Interviewer: The target is D-dopachrome decarboxylase from Neoheterodontei: MPLCFIYTNLKSECFGEDFEENFISCLADTLSKPKDRITVILNAGSRMTYAGEKQDGVLCQIHSIGVFDQERNPDYFHKLCSWLSAETKLEPSRITLQFIDLPAHMVKKGL

The starting nanobody, numbered sequentially rather than by an antibody scheme, is: EVQLVESGGGLVQAGGSLRLSCVASGINIKGELMAWYRQPPGNERDWVATIYRDKTVYADSVKGRFTVSRDNAKNTLYLQMNSLEPEDTATYYCWDFKGDIWGQGTLVTVSS

A model of the two together, with the target as the first chain:
């Protein structure tokens, strides 16, 4: 079950009402996961520094089971960074992606 | 089969202009995320510009000089390059996000 947290000092008004749904589609295609298994949380308007300075930036953390490894991650970084760059109009260098691999026993949806 | 074919590269004087084309076949590029990259001789491939729906974003080094656009009827992506500098010398590639497909590239050489 992929869980994605986005932290940015960009204001909520910079994101369309469909941003989360559109990013879920991007994640589903990129990670080869069903759309109904993906959650995106947008934390816009955060007080943050980026690269040690007050600049516009995006931090995107993605937690998932069994999709992240050294061989596949470079393509994930490229595609997800490109999508977020296009959507936010920030250069790719202003976007930081962190991948967190989860063991299956560490995640459960309630019954 | 999905293919991207770049063209329009060549030798140009500094300050000049070129328009690169990327003709897509096997996919419809309307509204899709497409990008231009360039690889200077002996260097890594660098991002240049992206278009997605009605949004465009440019690398700082080309902003104001380069314009990415597309013609949906011709299924073609364009890069209009103005005020070219010797540092713009590179092989230019188009990239399709959805298919993760690259063109073979077109060489641009900007002379002093």
């Amino acid at each position: 079950m992929p869980l994605c947290f986005i932290y940015t000092n960009l204001k909520s008004e910079c994101f369309g009402e469909d941003f989360e749904e559109n990013f879920i589609s991007c994640l589903a295609d990129t990670l080869s996961k069903p759309k109904d298994r993906i959650t995106v949380i947008l934390n816009a308007g955060s007080r943050m520094t980026y690269a040690g300075e007050k600049q516009d930036g995006v931090l995107c953390q993605i937690h998932s089971i069994g999709v992240f490894d050294q061989e596949r991650n470079p393509d994930y970084f490229h595609k997800l960074c490109s999508w977020l760059s296009a959507e936010t109009k920030l250069e790719p260098s202003r976007i930081t992606l962190q991948f967190i691999d989860l063991p299956a026993h560490m995640v459960k949806k309630g019954l | 089969e999905v293919q991207l074919v770049e063209s329009g590269g060549g030798l140009v004087q500094a300050g000049g202009s070129l328009r690169l084309s990327c003709v897509a076949s096997g996919i419809n590029i309307k509204g899709e995320l497409m990008a231009w990259y360039r690889q200077p001789p002996g260097n890594e491939r660098d991002w240049v510009a992206t278009i997605y729906r009605d949004k465009t974003v440019y690398a700082d080094s080309v902003k104001g000089r380069f314009t990415v656009s597309r013609d949906n009827a011709k299924n073609t992506l364009y890069l209009q390059m103005n005020s070219l500098e010797p540092e713009d010398t590179a092989t230019y590639y188009c990239w399709d996000f959805k298919g993760d497909i690259w063109g073979q590239g077109t060489l641009v050489t900007v002379s002093s």

Designer: All structures and binding effects here are computed, and it would take experiments to confirm them.

Interviewer: What does the binder mutation V57S do?

Designer: It ranks far lower than the starting design, our reference. Val57, in CDR2, rests against the target's Lys89, and with serine no reliable pose emerges. A small polar group may be a poor partner for lysine's hydrocarbon stem.

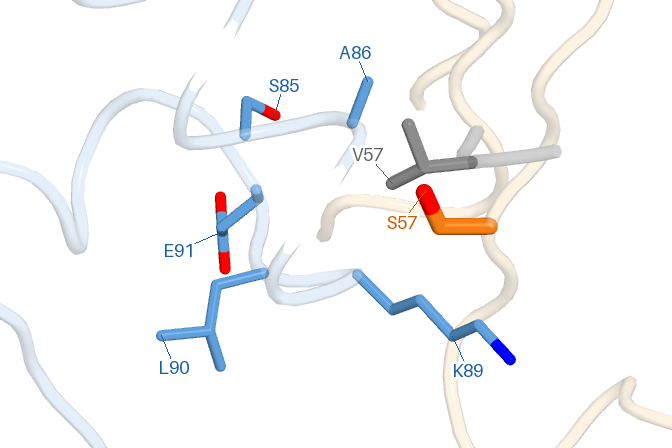
V57S beside the target's Ala86, Lys89 and Glu91, with the old side chain gray, the new one orange and target residues blue. The close-ups each come from a single predicted structure, whose polar contacts are dashed; a bond that most other predictions lack is treated as absent in the text.

Interviewer: How about E32M/F97E/G99T?

Designer: It underperforms badly in silico, with no dependable placement. The binder's Glu32 and Gly99 have no lasting target contacts, but Phe97 in CDR3 lies against the target's Cys26, Lys79 and Trp83. Putting a charge on that largely nonpolar patch is a plausible cause, though the mutations aren't separated.

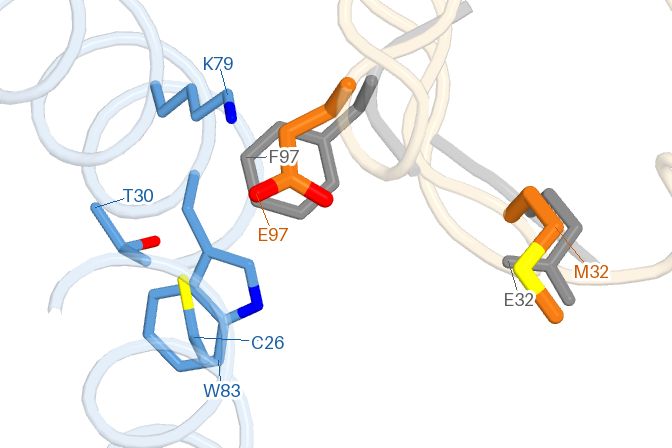
F97E and E32M, with the target's Cys26, Lys79 and Trp83.

Interviewer: And L33M/V57D/K98D?

Designer: That is far inferior by the score, and the pose is uncertain. In the reference, Leu33 in CDR1 touches the target's Trp83 and Ala86, while Lys98 in CDR3 grazes its Lys79. Both new aspartates replace residues near target lysines, so simply offering opposite charges appears insufficient.

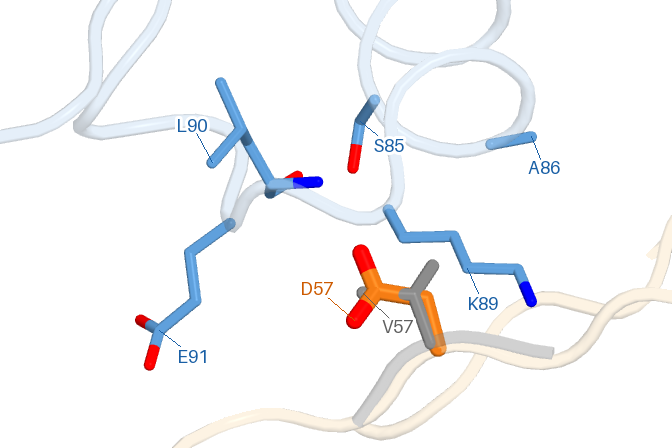
V57D laid onto the earlier design's pose, near the target's Lys89 and Glu91.

Interviewer: What happens with T56S/Y58W/D100V?

Designer: It ranks lower. Val100 in CDR3 removes a negative charge near the target's Asp75 and leans on its Lys79, and the binder's Leu33 gains contact with target Ser82. However, the binder's Lys55 loses its hydrogen bond to the backbone of target Glu87. In CDR2, Ser56 gives up a faint contact with target Lys89, while Trp58, like the tyrosine, only brushes target Glu91. The losses may outweigh the gains.

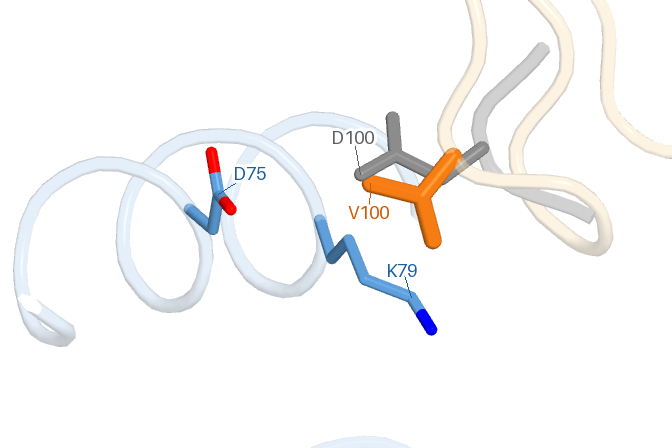
D100V with the target's Asp75 and Lys79.

Interviewer: What about D100I alone?

Designer: It ranks much lower, and the binder has no convincing pose. Relieving the repulsion with the target's Asp75 evidently isn't enough. Together with the valine variant, this hints that branched nonpolar side chains suit the spot poorly.

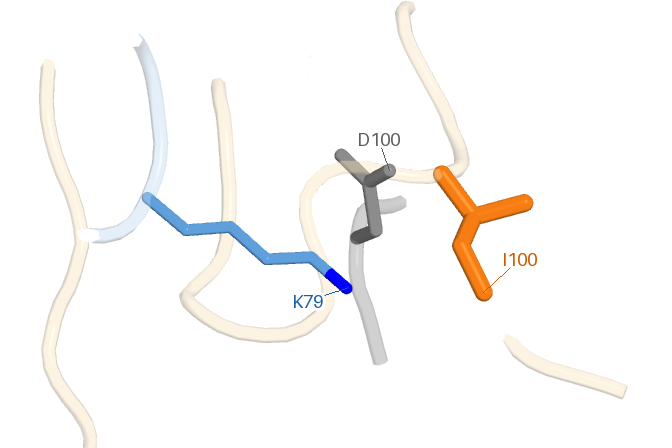
D100I near the target's Lys79.

Interviewer: Where does L33I/Y52R/Y58F land?

Designer: It is greatly inferior by the score, without a trustworthy pose. The reference's Tyr52, in CDR2, hydrogen-bonds to the target's Trp83 and shares the Trp83 and Ala86 surface with binder Leu33. A flexible, charged arginine may replace that ring poorly, but the other mutations could contribute.

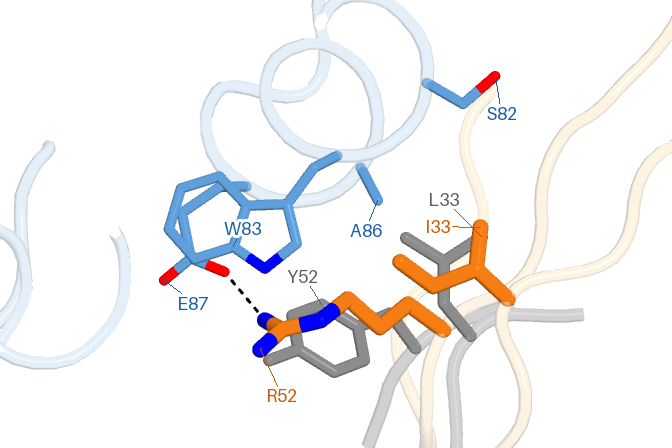
Y52R and L33I, with the target's Trp83, Ala86 and Glu87.

Interviewer: What comes of K55R/F97Y/K98Y?

Designer: It underperforms in silico and sits differently on the target. Lys55 in CDR2 forms a salt bridge with target Glu87, whereas Arg55 only skims the target's Ser82, Trp83 and Ala86. Tyr97 leaves the Trp83 patch for the target's Phe77, His78 and Cys81, and Tyr98 settles on its Pro74, Phe77 and His78. These new contacts apparently don't compensate.

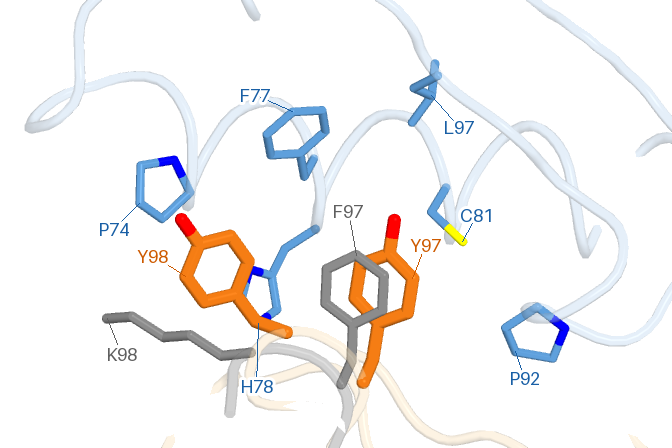
F97Y and K98Y, with the old binder laid onto the new pose, by the target's Pro74, Phe77, His78 and Cys81.

Interviewer: And R53N/T56E/V57F, all in CDR2?

Designer: It ranks far lower, with no settled pose. The binder's Arg53 and Thr56 make only glancing contacts, with target Asn22 and Lys89 respectively. Phenylalanine may be too bulky for Val57's place against that lysine, although this step can't isolate it.

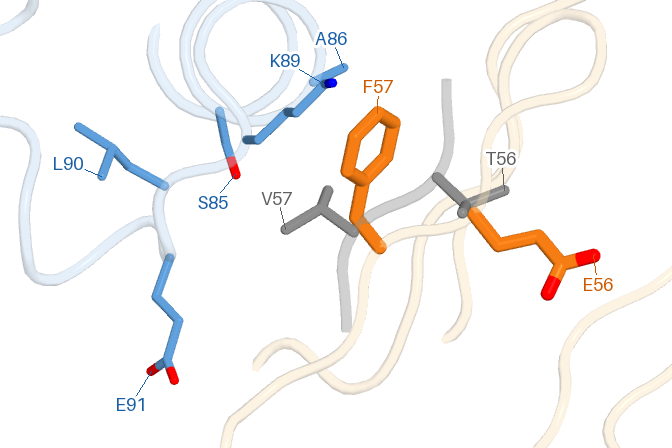
V57F and T56E near the target's Ala86, Lys89 and Glu91.

Interviewer: What does F97H do?

Designer: It outperforms the reference in silico and takes its place. His97 gives up the target's Cys26, but stays against its Lys79 and Trp83 and keeps the hydrogen bond from its own backbone to Lys79. It adds one to that lysine's backbone, and the binder's Lys98 gains a backbone hydrogen bond to Lys79 too. A ring that can also hydrogen-bond seems to suit this site.

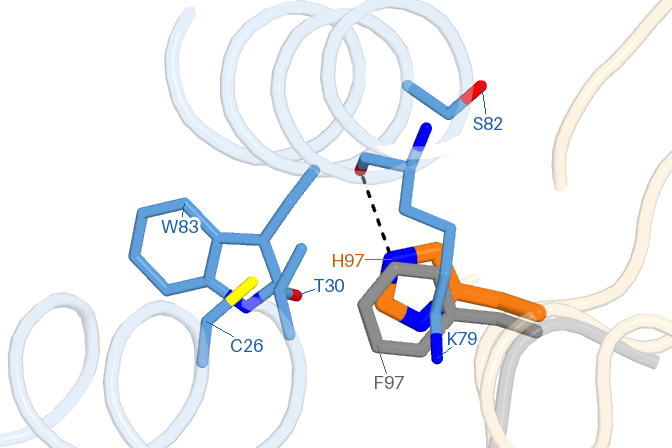
F97H with the target's Cys26, Lys79 and Trp83.

Interviewer: From there, how does R53Q/H97F/D100Q fare?

Designer: It is inferior by the score, and the pose shifts. Neither glutamine finds a steady partner, and Phe97 moves to the target's Phe77, His78, Cys81 and Pro92, without histidine's bonds to Lys79. The binder's Leu33 leaves target Trp83 and Ala86 for Pro92, and its framework Tyr37 trades a hydrogen bond with target His78 for one with Glu91. Phenylalanine holds the original pose in the starting design, so the glutamines probably play a part.

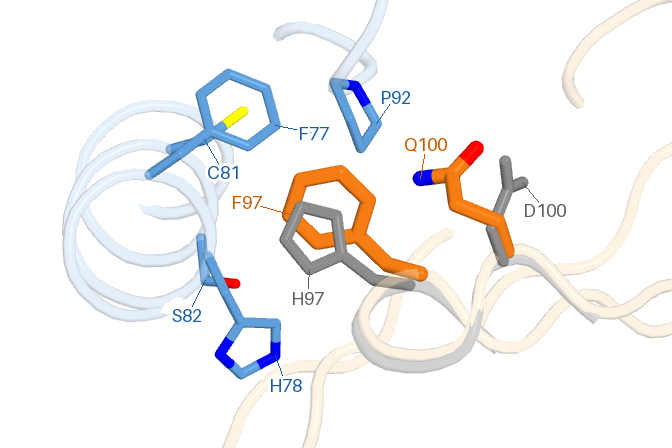
H97F and D100Q, with the old binder laid onto the new pose, by the target's Phe77, His78, Cys81 and Pro92.

Interviewer: How about R53K/H97W/D100N?

Designer: It ranks higher and becomes the reference. Trp97 keeps histidine's hydrogen bonds and packing, and its larger ring also reaches the target's Cys26 and Asp29. Asn100 turns a like-charge encounter with target Asp75 into a hydrogen bond, while Lys53 just brushes target Asn22. Both CDR3 changes look useful, but the credit can't be divided.

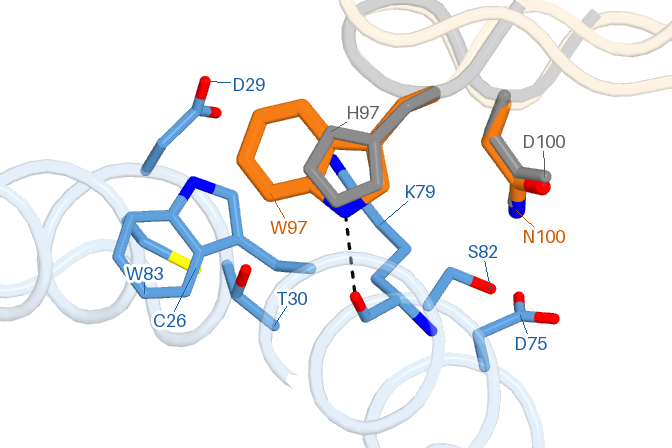
H97W and D100N with the target's Cys26, Asp29, Asp75, Lys79 and Trp83.

Interviewer: What follows from N28I/E32K/W97Y?

Designer: It underperforms by a wide margin in silico. The CDR1 positions have no steady target contact before or after. Tyr97 still touches the target's Lys79 and Trp83, but loses Cys26, Asp29 and the hydrogen bonds. The binder's Tyr52 also loses its bond to target Trp83, and its Trp95 comes away from target Lys79.

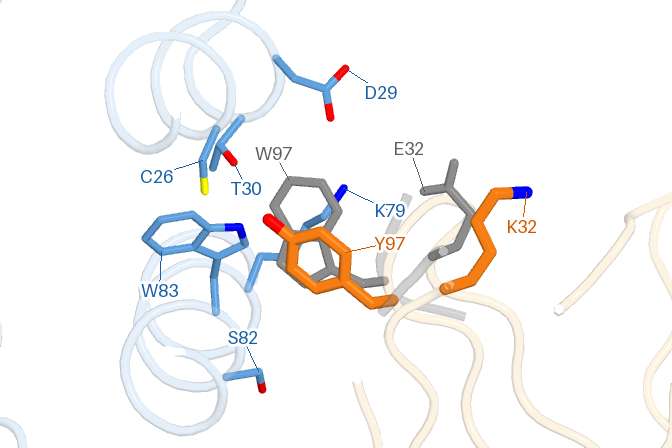
W97Y and E32K, with the target's Cys26, Asp29, Lys79 and Trp83.

Interviewer: And W97Y by itself?

Designer: It ranks lower, though less severely. Tyrosine again keeps only the packing on the target's Lys79 and Trp83, suggesting that tryptophan's reach and hydrogen bonding matter. The CDR1 mutations seem to add to the previous drop, for reasons their contacts don't reveal.

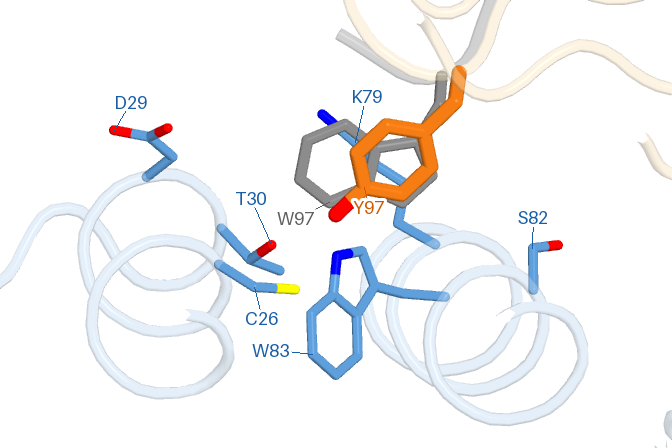
W97Y with the target's Cys26, Asp29, Lys79 and Trp83.

Interviewer: What about W95Y in CDR3?

Designer: It is markedly inferior by the score. Trp95 spans the target's His78, Lys79 and Ser82, while tyrosine contacts only His78, albeit with a hydrogen bond. The binder's Tyr37 and Tyr52 lose their bonds to target His78 and Trp83, and its Trp97 loses target Asp29. The broad ring may seat the surrounding interface.

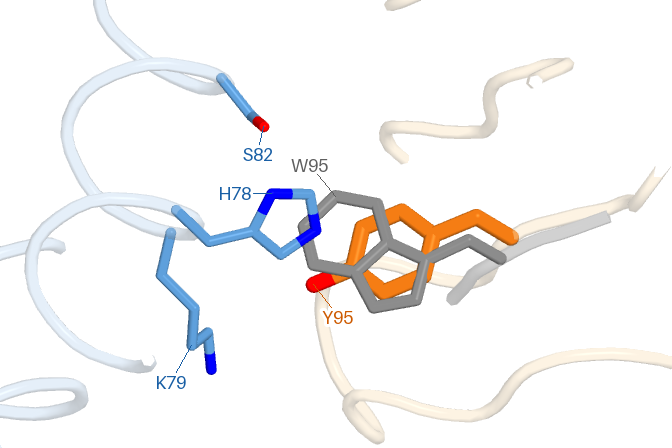
W95Y with the target's His78, Lys79 and Ser82.

Interviewer: What does W97G give?

Designer: It ranks far lower. With no side chain, Gly97 hardly meets the target's Lys79, and tryptophan's packing and hydrogen bonds vanish. The binder's Tyr52 also slips off target Ala86, so this position seems to support contacts beyond its own.

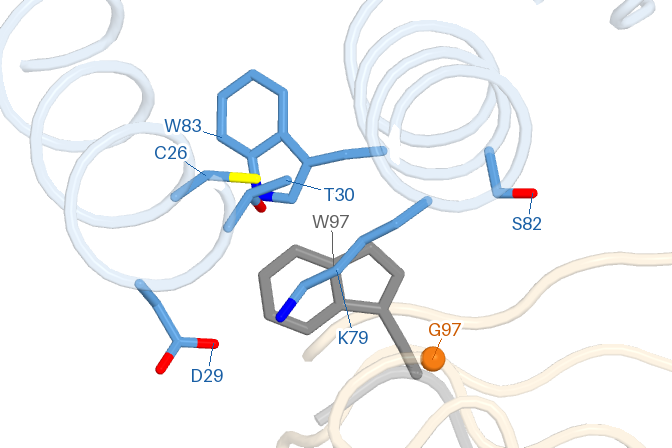
W97G with the target's Cys26, Asp29, Lys79 and Trp83.

Interviewer: And L33G/W97I/N100D?

Designer: It underperforms heavily in silico, and no credible pose is found. The mutations remove the binder's Leu33 side chain and Trp97 ring, both of which lie on target Trp83, and restore a negative charge where Asn100 bonds to target Asp75. Any of these could contribute.

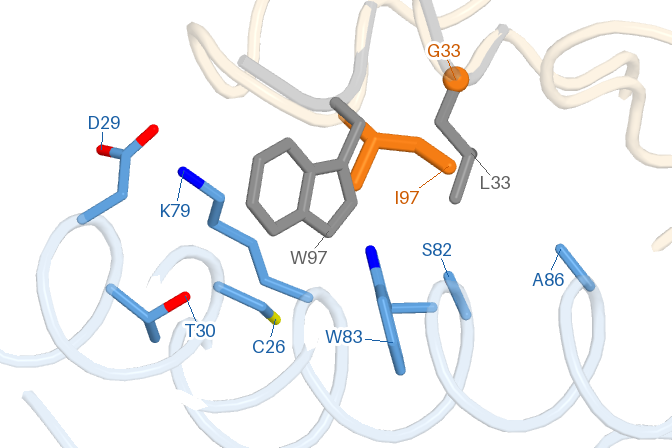
W97I and L33G laid onto the earlier design's pose, with the target's Cys26, Lys79, Trp83 and Ala86.

Interviewer: How does L33I/T50V/Y52H do?

Designer: It is far inferior by the score. Ile33 keeps contact with target Trp83, and Val50 in CDR2 sits more closely on target Ala86 than threonine does. His52 keeps Ala86 and hydrogen-bonds to target Glu87, but loses tyrosine's bond and packing with Trp83. That loss is a likely cause, although both variants that replace Tyr52 also carry L33I.

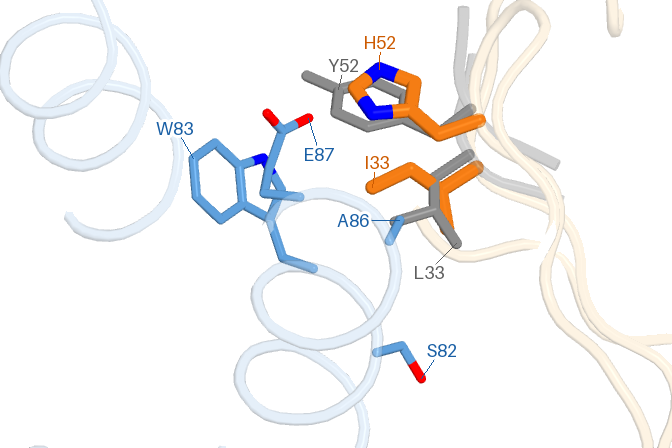
Y52H and L33I with the target's Trp83, Ala86 and Glu87.

Interviewer: Which design is best overall?

Designer: The one carrying R53K/F97W/D100N relative to the start, which it outperforms by far in silico, with a confidently predicted interface: EVQLVESGGGLVQAGGSLRLSCVASGINIKGELMAWYRQPPGNERDWVATIYKDKTVYADSVKGRFTVSRDNAKNTLYLQMNSLEPEDTATYYCWDWKGNIWGQGTLVTVSS

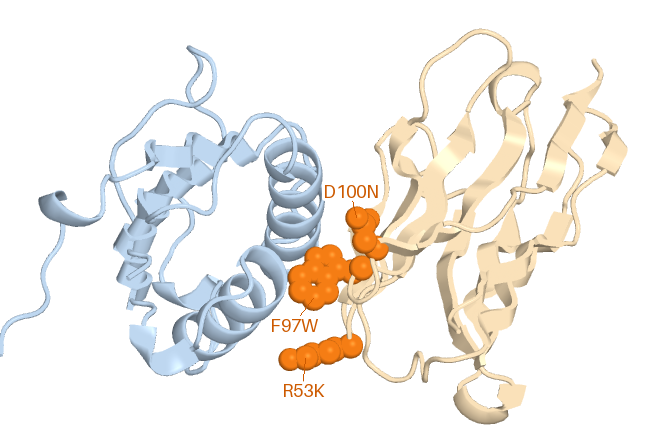
The whole final complex, target pale blue and binder pale orange, with side chains that differ from the start as orange spheres.

Interviewer: What does this target want from a binder?

Designer: The predictions favor broad aromatic rings against its helical surface. Binder position 97 does best with tryptophan, covering the target's Cys26, Asp29, Lys79 and Trp83 while hydrogen-bonding to Lys79. Position 95 prefers tryptophan to tyrosine over target His78, Lys79 and Ser82. The binder's Tyr52 and Leu33 are favored against target Trp83, though that evidence comes from combined mutations.

At the edges, the best design uses a neutral, polar Asn100 by target Asp75, a positive Lys55 by target Glu87, and a compact, nonpolar Val57 on target Lys89. Its framework contributes too, with Tyr37 and Trp102 on target His78, and Trp47 and Asp60 at target Glu91, but those positions are never varied.

The predictions argue against shrinking either CDR3 tryptophan, placing serine at 57 or isoleucine at 100, and trading away contacts with the target's Lys79 and Trp83 for new ones elsewhere.